The target is a bacterial ASCH domain-containing protein. The site of interest combines strands, loops and helical segments, and its surface offers both charged and hydrophobic side chains.

Target sequence: MVAYNFQSQFVDAIESGTKSHTVRRISKRRHAREGDRLQLYTGMRTKACRKILDPDPVCLKVQNIVLEVGDESIVAAEIDGTPVNDLAPFASSDGFESLETFHRFWRMFHGVGTFHGKLIAWGAECHE

The binder is a 76-residue minibinder with two helices joined by a loop.

Starting sequence: NLYKKLKEDEEALEELIKEARTYYKLFKSGKASPSIAGQFEDDEDAEIAAEAVKKFIKEIEKKLKKLKKKLKEEKQ

A model of the two together, with the target as the first chain:
């Protein structure tokens, strides 16, 4: 079981199923693996902390992702070594309204340069 | 209306700075939580993120300062 926190701006997209994956930096801590239950939170370490989805979804896939973050845009992206031809649909599925907000998020939290991460995807439950 | 648009831009920048400052404080607290670790996985990641956010805040503060000057001029 692995926990991920989300900024409030992503909550509606996660609840609706529009966003069913997240990109996280490769680090020394273990990320989810296929089959893991994912605890998706918003507001962790605050009084507003809550799970976004109930029941906890299952991790369906984990891929490697590389983002080239430029001063003015995300210059390029690759998933498992395969170039992403159109970043706009990817940004939308990742919960961003535009390529501009996608780039701003990455530059704010990760800076300019090459970002190496995991693309972690979960399944939408059909019992709503 | 130019004044109304500038006020909306000011509010957006102020909210953005507030959000960024919250993250900066969390990264600089020196204690990773499951929330922080899940988004930024270790102390090195948190330090890198903190420096990026600090730079981002300074850039937005410059924009906000210029915008507030324009707002004062428009209000007359």
């Amino acid at each position: 079981m692995v926990a991920y926190n989300f900024q409030s701006q992503f909550v509606d997209a996660i609840e609706s199923g529009t966003k069913s994956h997240t990109v996280r930096r490769i680090s020394k801590r273990r990320h989810a693996r296929e089959g893991d239950r994912l605890q998706l939170y918003t507001g962790m370490r605050t009084k507003a902390c809550r799970k976004i989805l109930d029941p906890d979804p299952v991790c369906l896939k984990v891929q490697n992702i590389v983002l080239e973050v430029g001063d003015e845009s995300i210059v390029a992206a690759e998933i498992d070594g395969t170039p992403v031809n159109d970043l706009a649909p990817f940004a939308s599925s990742d919960g961003f309204e535009s390529l501009e907000t996608f780039h701003r998020f990455w530059r704010m939290f990760h800076g300019v340069g090459t970002f190496h991460g995991k693309l972690i995807a979960w399944g939408a439950e059909c019992h709503e | 209306n130019l004044y109304k648009k500038l006020k909306e831009d000011e509010e957006a920048l102020e909210e953005l700075i507030k959000e960024a400052r919250t993250y900066y404080k969390l990264f600089k607290s020196g204690k990773a939580s499951p929330s922080i670790a899940g988004q930024f996985e270790d102390d090195e990641d948190a330090e890198i993120a903190a420096e990026a956010v600090k730079k981002f805040i300074k850039e937005i503060e410059k924009k906000l300062k210029k915008l507030k000057k324009k707002l004062k001029e428009e209000k007359q």

All structures and outcomes here come from computation, so they are plausible predictions that no measurement has confirmed. Each round makes one or more replacements in the binder and compares the result with the current lead, which at first is the starting design.

Q: A20 sits in the binder's first helix, and its contacts are unknown because the starting design cannot be placed reliably on the target. What does A20L do to the interaction?

A: It is predicted to loosen it. The leucine variant has no dependable placement either, so contacts cannot tell us why the larger side chain fares worse.

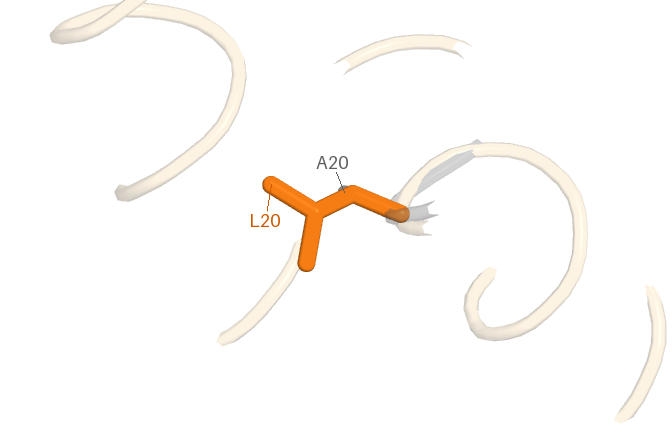
A20L, with the old side chain gray and the new one orange; target residues are blue in close-ups, but none is near enough to appear here. Each close-up shows one of several predicted models, with close polar atoms joined by dashes; the discussion ignores those that don't recur across predictions.

Q: Y23 in the binder's first helix and A52 in its second have no known partners yet. How does Y23E with A52E look for binding?

A: Poor; predicted binding deteriorates, and the binder's position stays uncertain. Putting charges in place of two largely nonpolar side chains may be costly, but we cannot blame either alone.

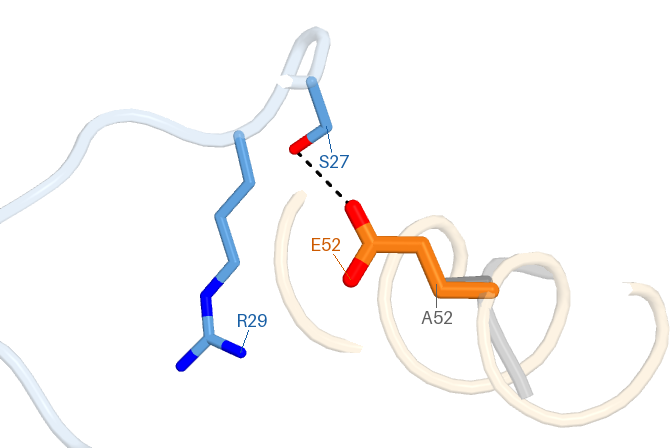
A52E, shown with target residues S27 and R29.

Q: F56, in the binder's second helix, also lacks reliable contacts. What's the likely effect of F56L, which trades its ring for a branched chain?

A: Likely a loss in binding. No clear arrangement emerges, though the result suggests that being hydrophobic is not enough here.

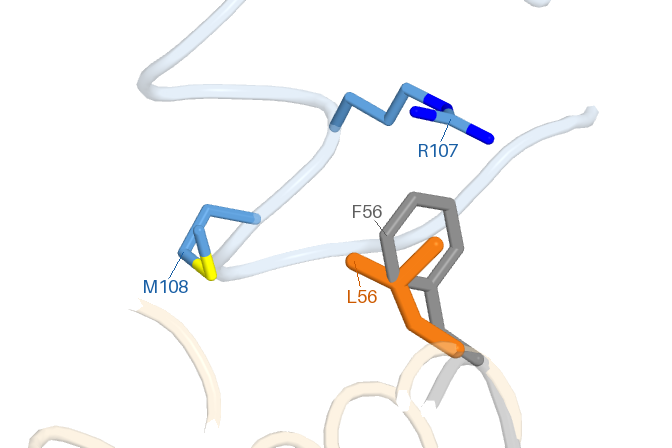
F56L, shown with target residues R107 and M108.

Q: F40 lies in the binder's loop, its partners undetermined. Can you say what F40I does to the interaction?

A: Nothing notable; the modelled interaction is about the same. The placement remains doubtful, and the current lead keeps its phenylalanine.

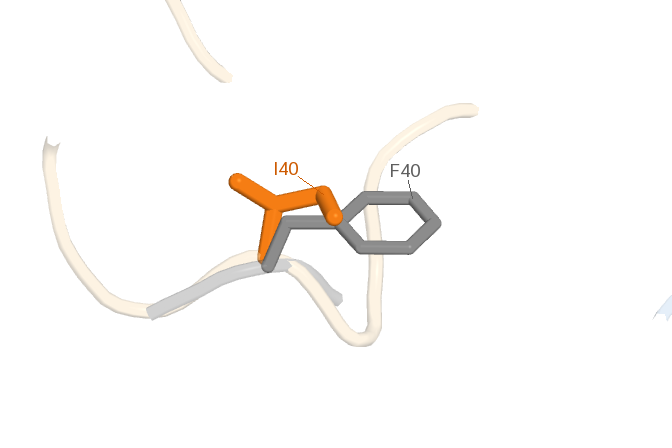
F40I, with no target residue near enough to draw.

Q: D42 is another binder loop residue with no established contact. How does D42Y, an aromatic ring in place of an acid, look for binding?

A: Unremarkable, with predicted binding essentially unchanged. This variant can be placed, and its tyrosine rests against the target's R29, but the contact brings no clear advantage and the replacement is not kept.

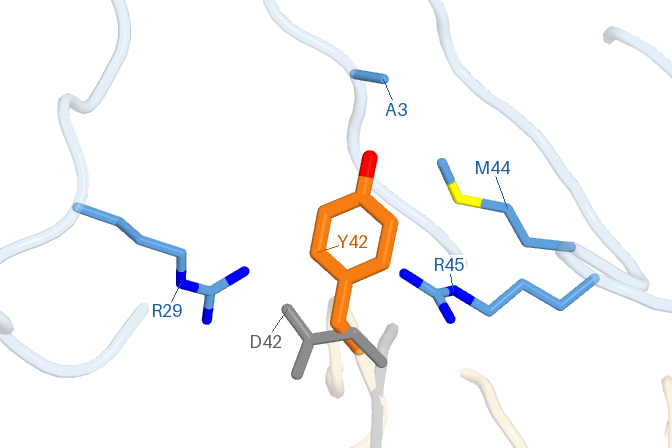
D42Y among target residues A3, R29, M44 and R45.

Q: Back in the binder's second helix, F56 still has no assignable partner. What's the likely effect of F56I?

A: Binding likely falls, again without a trustworthy picture of the complex. Isoleucine, like leucine, lacks the broad, flat ring, so size or shape may matter.

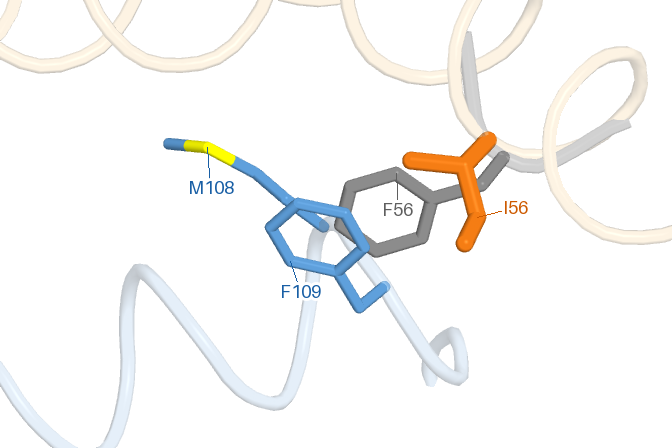
F56I, shown with target residues M108 and F109.

Q: A20Q puts a longer, polar side chain in the binder's first helix, where the alanine's contacts are unresolved. What does it do to the interaction?

A: It loosens the computed interaction. There are no reliable contacts to inspect, but leucine and glutamine both outsize alanine, which hints at limited room.

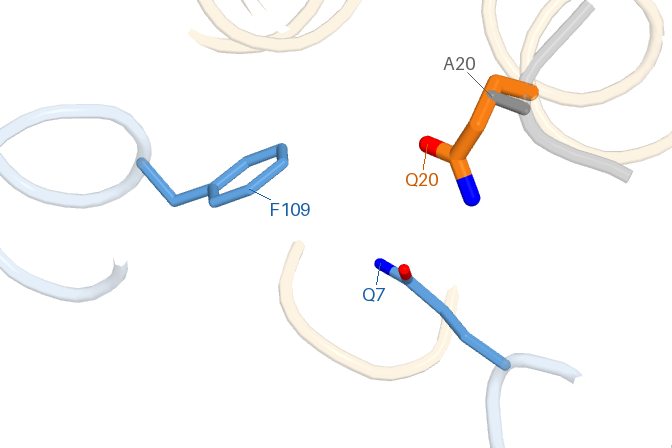
A20Q, shown with target residues Q7 and F109.

Q: E19 and A20 are neighbours in the binder's first helix, neither with known contacts. How does E19Y with A20L look for binding?

A: Poor; binding is expected to weaken, and the placement is still unsettled. Adding tyrosine does not rescue the leucine variant, although its own effect is not isolated.

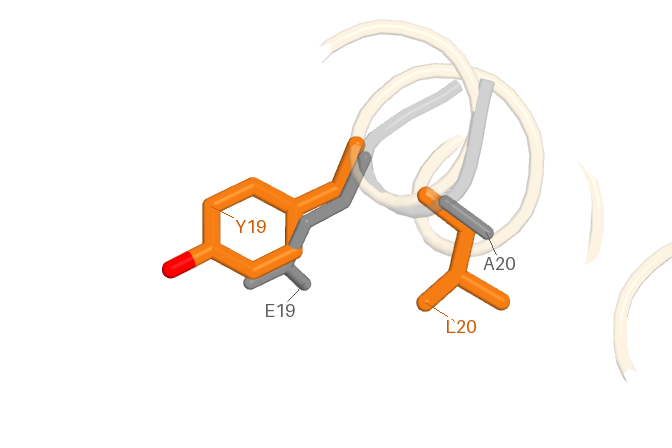
E19Y and A20L, with no target residue close enough to show.

Q: Y23S and F56M remove an aromatic ring from each binder helix, at positions whose partners remain uncertain. What's the likely effect?

A: Likely a loss in binding, which the contacts cannot explain because this variant has no reliable placement. Either ring could matter. The starting design remains the current lead.

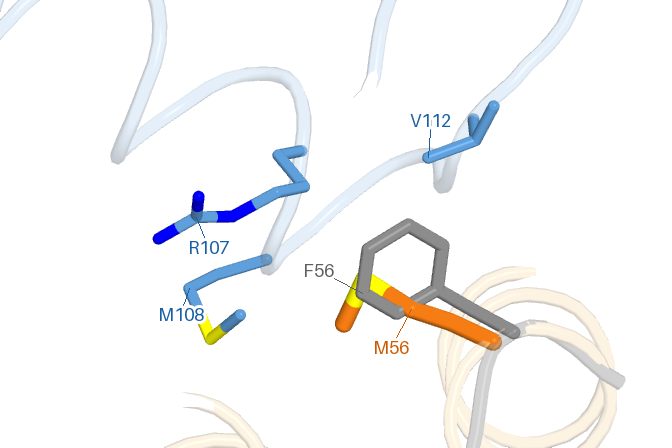
F56M, shown with target residues R107, M108 and V112.

Q: P34 constrains the binder's loop and has no defined contact. What does P34S do to the interaction?

A: It tightens the predicted interaction, and this variant becomes the current lead. The binder now has a credible placement, with S34 just brushing the target's N5, M44 and T46. Such light contacts suggest that the benefit comes from freeing the backbone of proline's ring, letting the loop fit the surface.

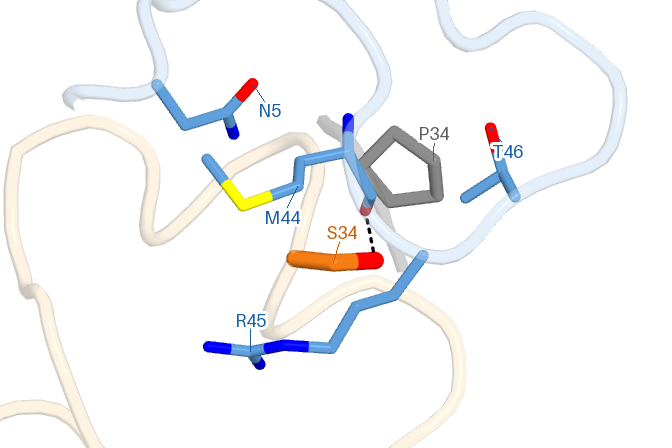
P34S beside target residues N5, M44, R45 and T46.

Q: Next door in the binder's loop, S35 grazes the target's Q7. How does S35P look for binding?

A: Poor; computed binding deteriorates, and the placement becomes uncertain again. Proline restricts the backbone and has no amide hydrogen to donate, either of which could disturb the loop's fit. Serine stays.

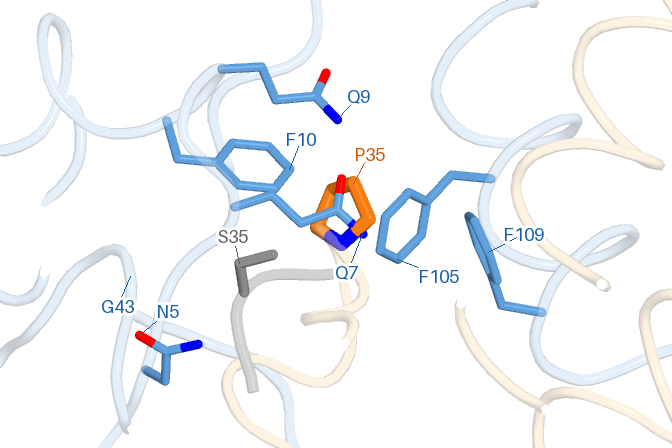
S35P, with target residues including N5, Q7, Q9 and F10.

Q: In the binder's loop, S33 makes glancing contact with the target's R45. The binder's E41 lies against target Y4, forms a salt bridge with target R24, and hydrogen-bonds through its backbone to target R45. What's the likely effect of S33F with E41D?

A: Likely a large gain in binding, and both join P34S in the current lead. F33 rests on the target's M44 and R45, while its backbone hydrogen-bonds to target N5. D41 keeps the contacts with target Y4 and R24, gives up the bond to R45, and adds a hydrogen bond to the N5 backbone, plus packing and a salt bridge with R29.

Nearby, a backbone hydrogen bond to the target's Q7 passes from binder I36 to A37, and binder Q39 now engages Q7 too. The ring plausibly adds covered surface while the shorter acid draws the loop closer, but we cannot divide the credit.

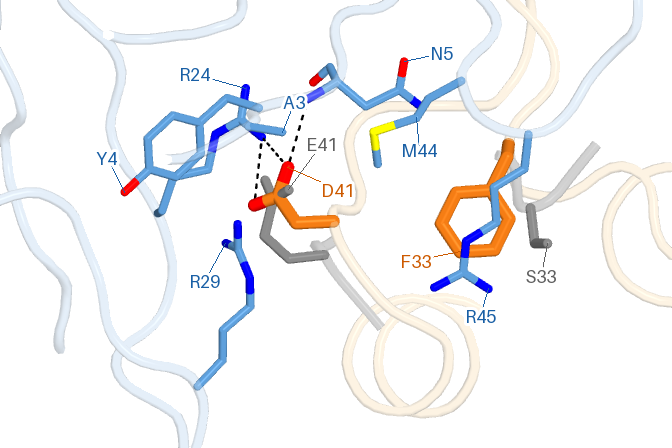
S33F and E41D among target residues Y4, N5, R24, R29, M44 and R45.

Q: The binder's loop residue Q39 hydrogen-bonds to the backbone of target Q7 and nestles against the target's Q7, F10 and F105. What does Q39A do to the interaction?

A: It is predicted to loosen it. Alanine loses those contacts and only skims the target's R24. Glutamine, which we keep, probably supplies both the length to reach the aromatic rings and an amide to satisfy the target's backbone.

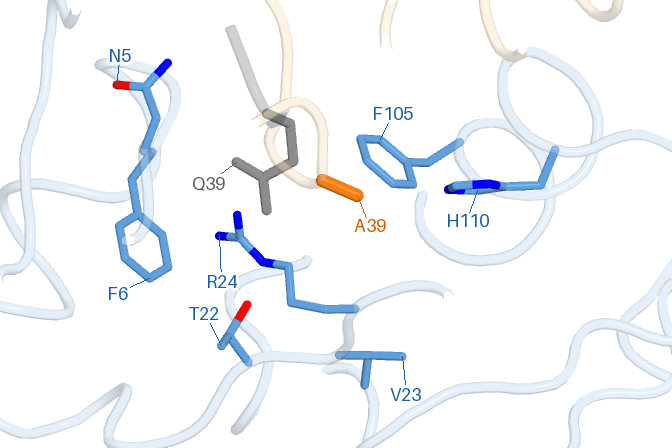
Q39A, with target residues including N5, F6, R24 and F105.

Q: In the current lead, F56 of the second helix lies against the target's R107 and M108. How does F56V look for binding?

A: Very poor; predicted binding deteriorates sharply. Valine retains only the M108 contact. Elsewhere, binder Q39 loses its hydrogen bond to target Q7, and binder K63 its salt bridge with target E72. The ring may help seat the whole binder, which would fit the losses with leucine, isoleucine and the methionine-containing pair.

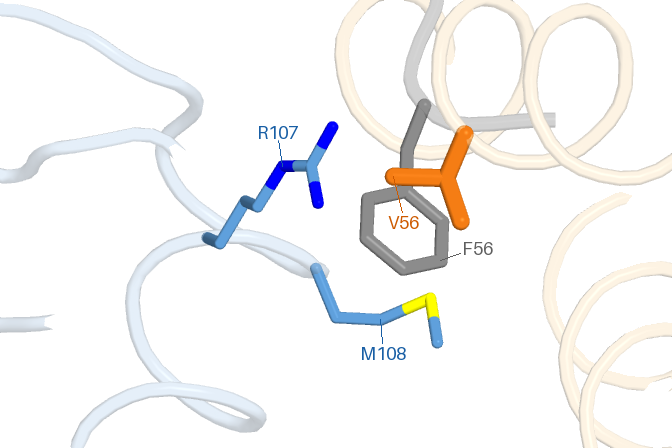
F56V beside target residues R107 and M108.

Q: In the binder's loop, G38 shares a backbone-to-backbone hydrogen bond with target Q7, while Q39 bonds to that same residue and contacts target F10 and F105. What's the likely effect of G38Y with Q39Y?

A: Likely a large loss in binding. Y38 hardly reaches the target's N5, and Y39 leans on target Q7 without the hydrogen bond. The binder's F33, S35 and A37 lose their backbone bonds to the target's N5, S8 and Q7, and binder E59 comes near the like-charged target D71. The added bulk probably displaces the loop, though either tyrosine could be responsible.

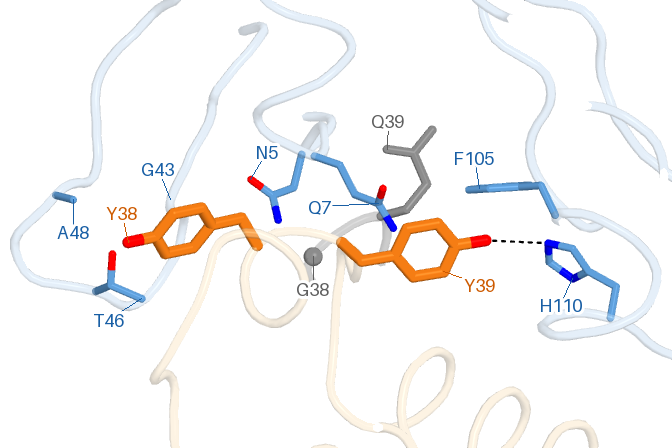
G38Y and Q39Y, with target residues including N5, Q7, F105 and H110.

Q: A20, in the binder's first helix, now sits against the target's M108. What does A20E do to the interaction?

A: It greatly loosens the modelled interaction, and the binder can no longer be placed with confidence. As with leucine and glutamine, crowding is a plausible cause, and a charge beside nonpolar methionine may add to the cost. Alanine stays.

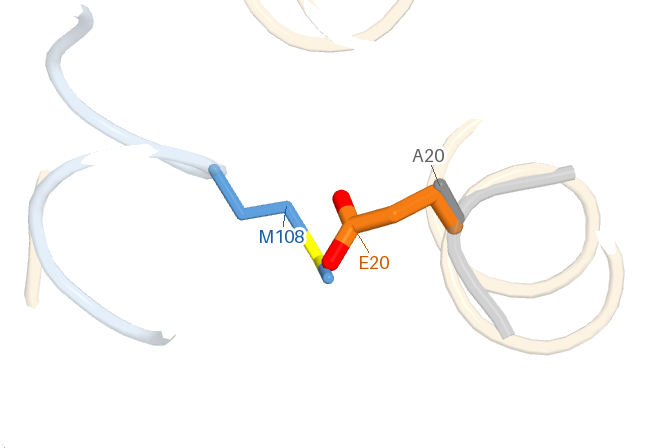
A20E, shown with target residue M108.

Q: D45, early in the binder's second helix, forms a salt bridge with the target's R25. How does D45E look for binding?

A: Promising: predicted binding improves, and the replacement enters the current lead. Yet E45 only brushes the target's R25 and S27, and the salt bridge is gone, so contacts do not explain the gain. Glutamate's greater preference for helices is one possible reason.

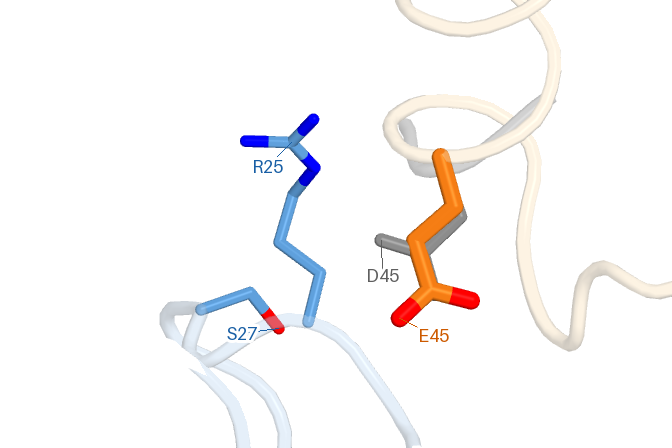
D45E beside target residues R25 and S27.

Q: Farther along that helix, the binder's I60 makes faint contact with the target's R107. What's the likely effect of I60D?

A: Likely a gain in binding, and it is carried forward. D60 forms a salt bridge with target R107. An acid that complements arginine's positive charge seems more useful here than a hydrophobic side chain that scarcely reaches it.

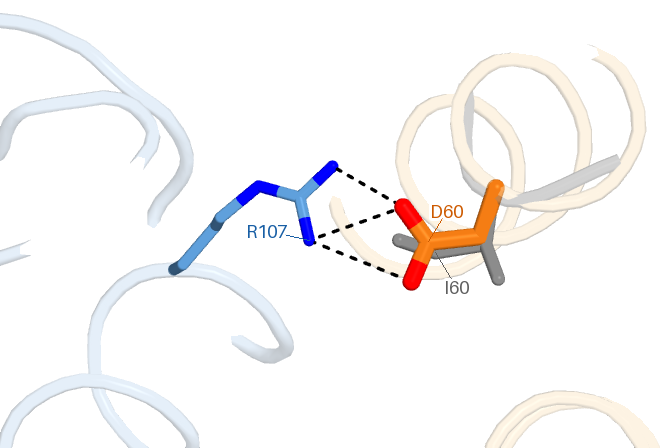
I60D beside target residue R107.

This last variant is the best overall. It carries S33F, P34S, E41D, D45E and I60D, and is predicted to bind far better than the starting design, with a confidently modelled interface.

Final sequence: NLYKKLKEDEEALEELIKEARTYYKLFKSGKAFSSIAGQFDDDEEAEIAAEAVKKFIKEDEKKLKKLKKKLKEEKQ

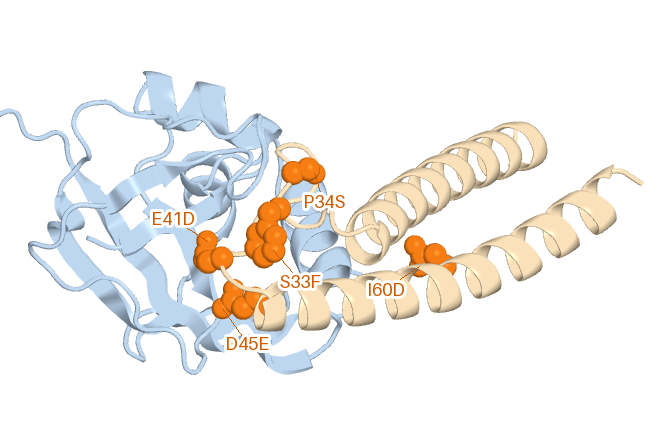
The whole final complex, with the target pale blue, the binder pale orange and the side chains that differ from the start as orange spheres.

So what does this target want from a binder? The predictions favor a loop whose backbone, at positions 33, 35, 37 and 38, can hydrogen-bond to the target's N5, Q7 and S8. In that loop they prefer serine to proline at 34 and 35, and glutamine at 39 to reach the target's backbone and aromatic rings, with G38 retained beside it. The binder's F33 and D41 are favored as a pair, the ring against target R45 and the short acid engaging target R24 and R29.

On the helices, they favor a close nonpolar fit around the target's M108 and F109, with a small alanine at binder position 20 and a full aromatic ring at 56. The binder's Y23, F27, A52 and V53 complete that patch, along with loop residue F40, though their separate contributions are less certain. Around it, acids suit the target's arginines: binder D43 pairs with target R45, and binder E59 and D60 with target R107. Glutamate is preferred at binder position 45, for reasons the contacts leave open.

The predictions argue against larger side chains at binder position 20, aliphatic substitutes for F56, trimming Q39 to alanine, prolines at 34 or 35, paired tyrosines at 38 and 39, and paired glutamates at 23 and 52.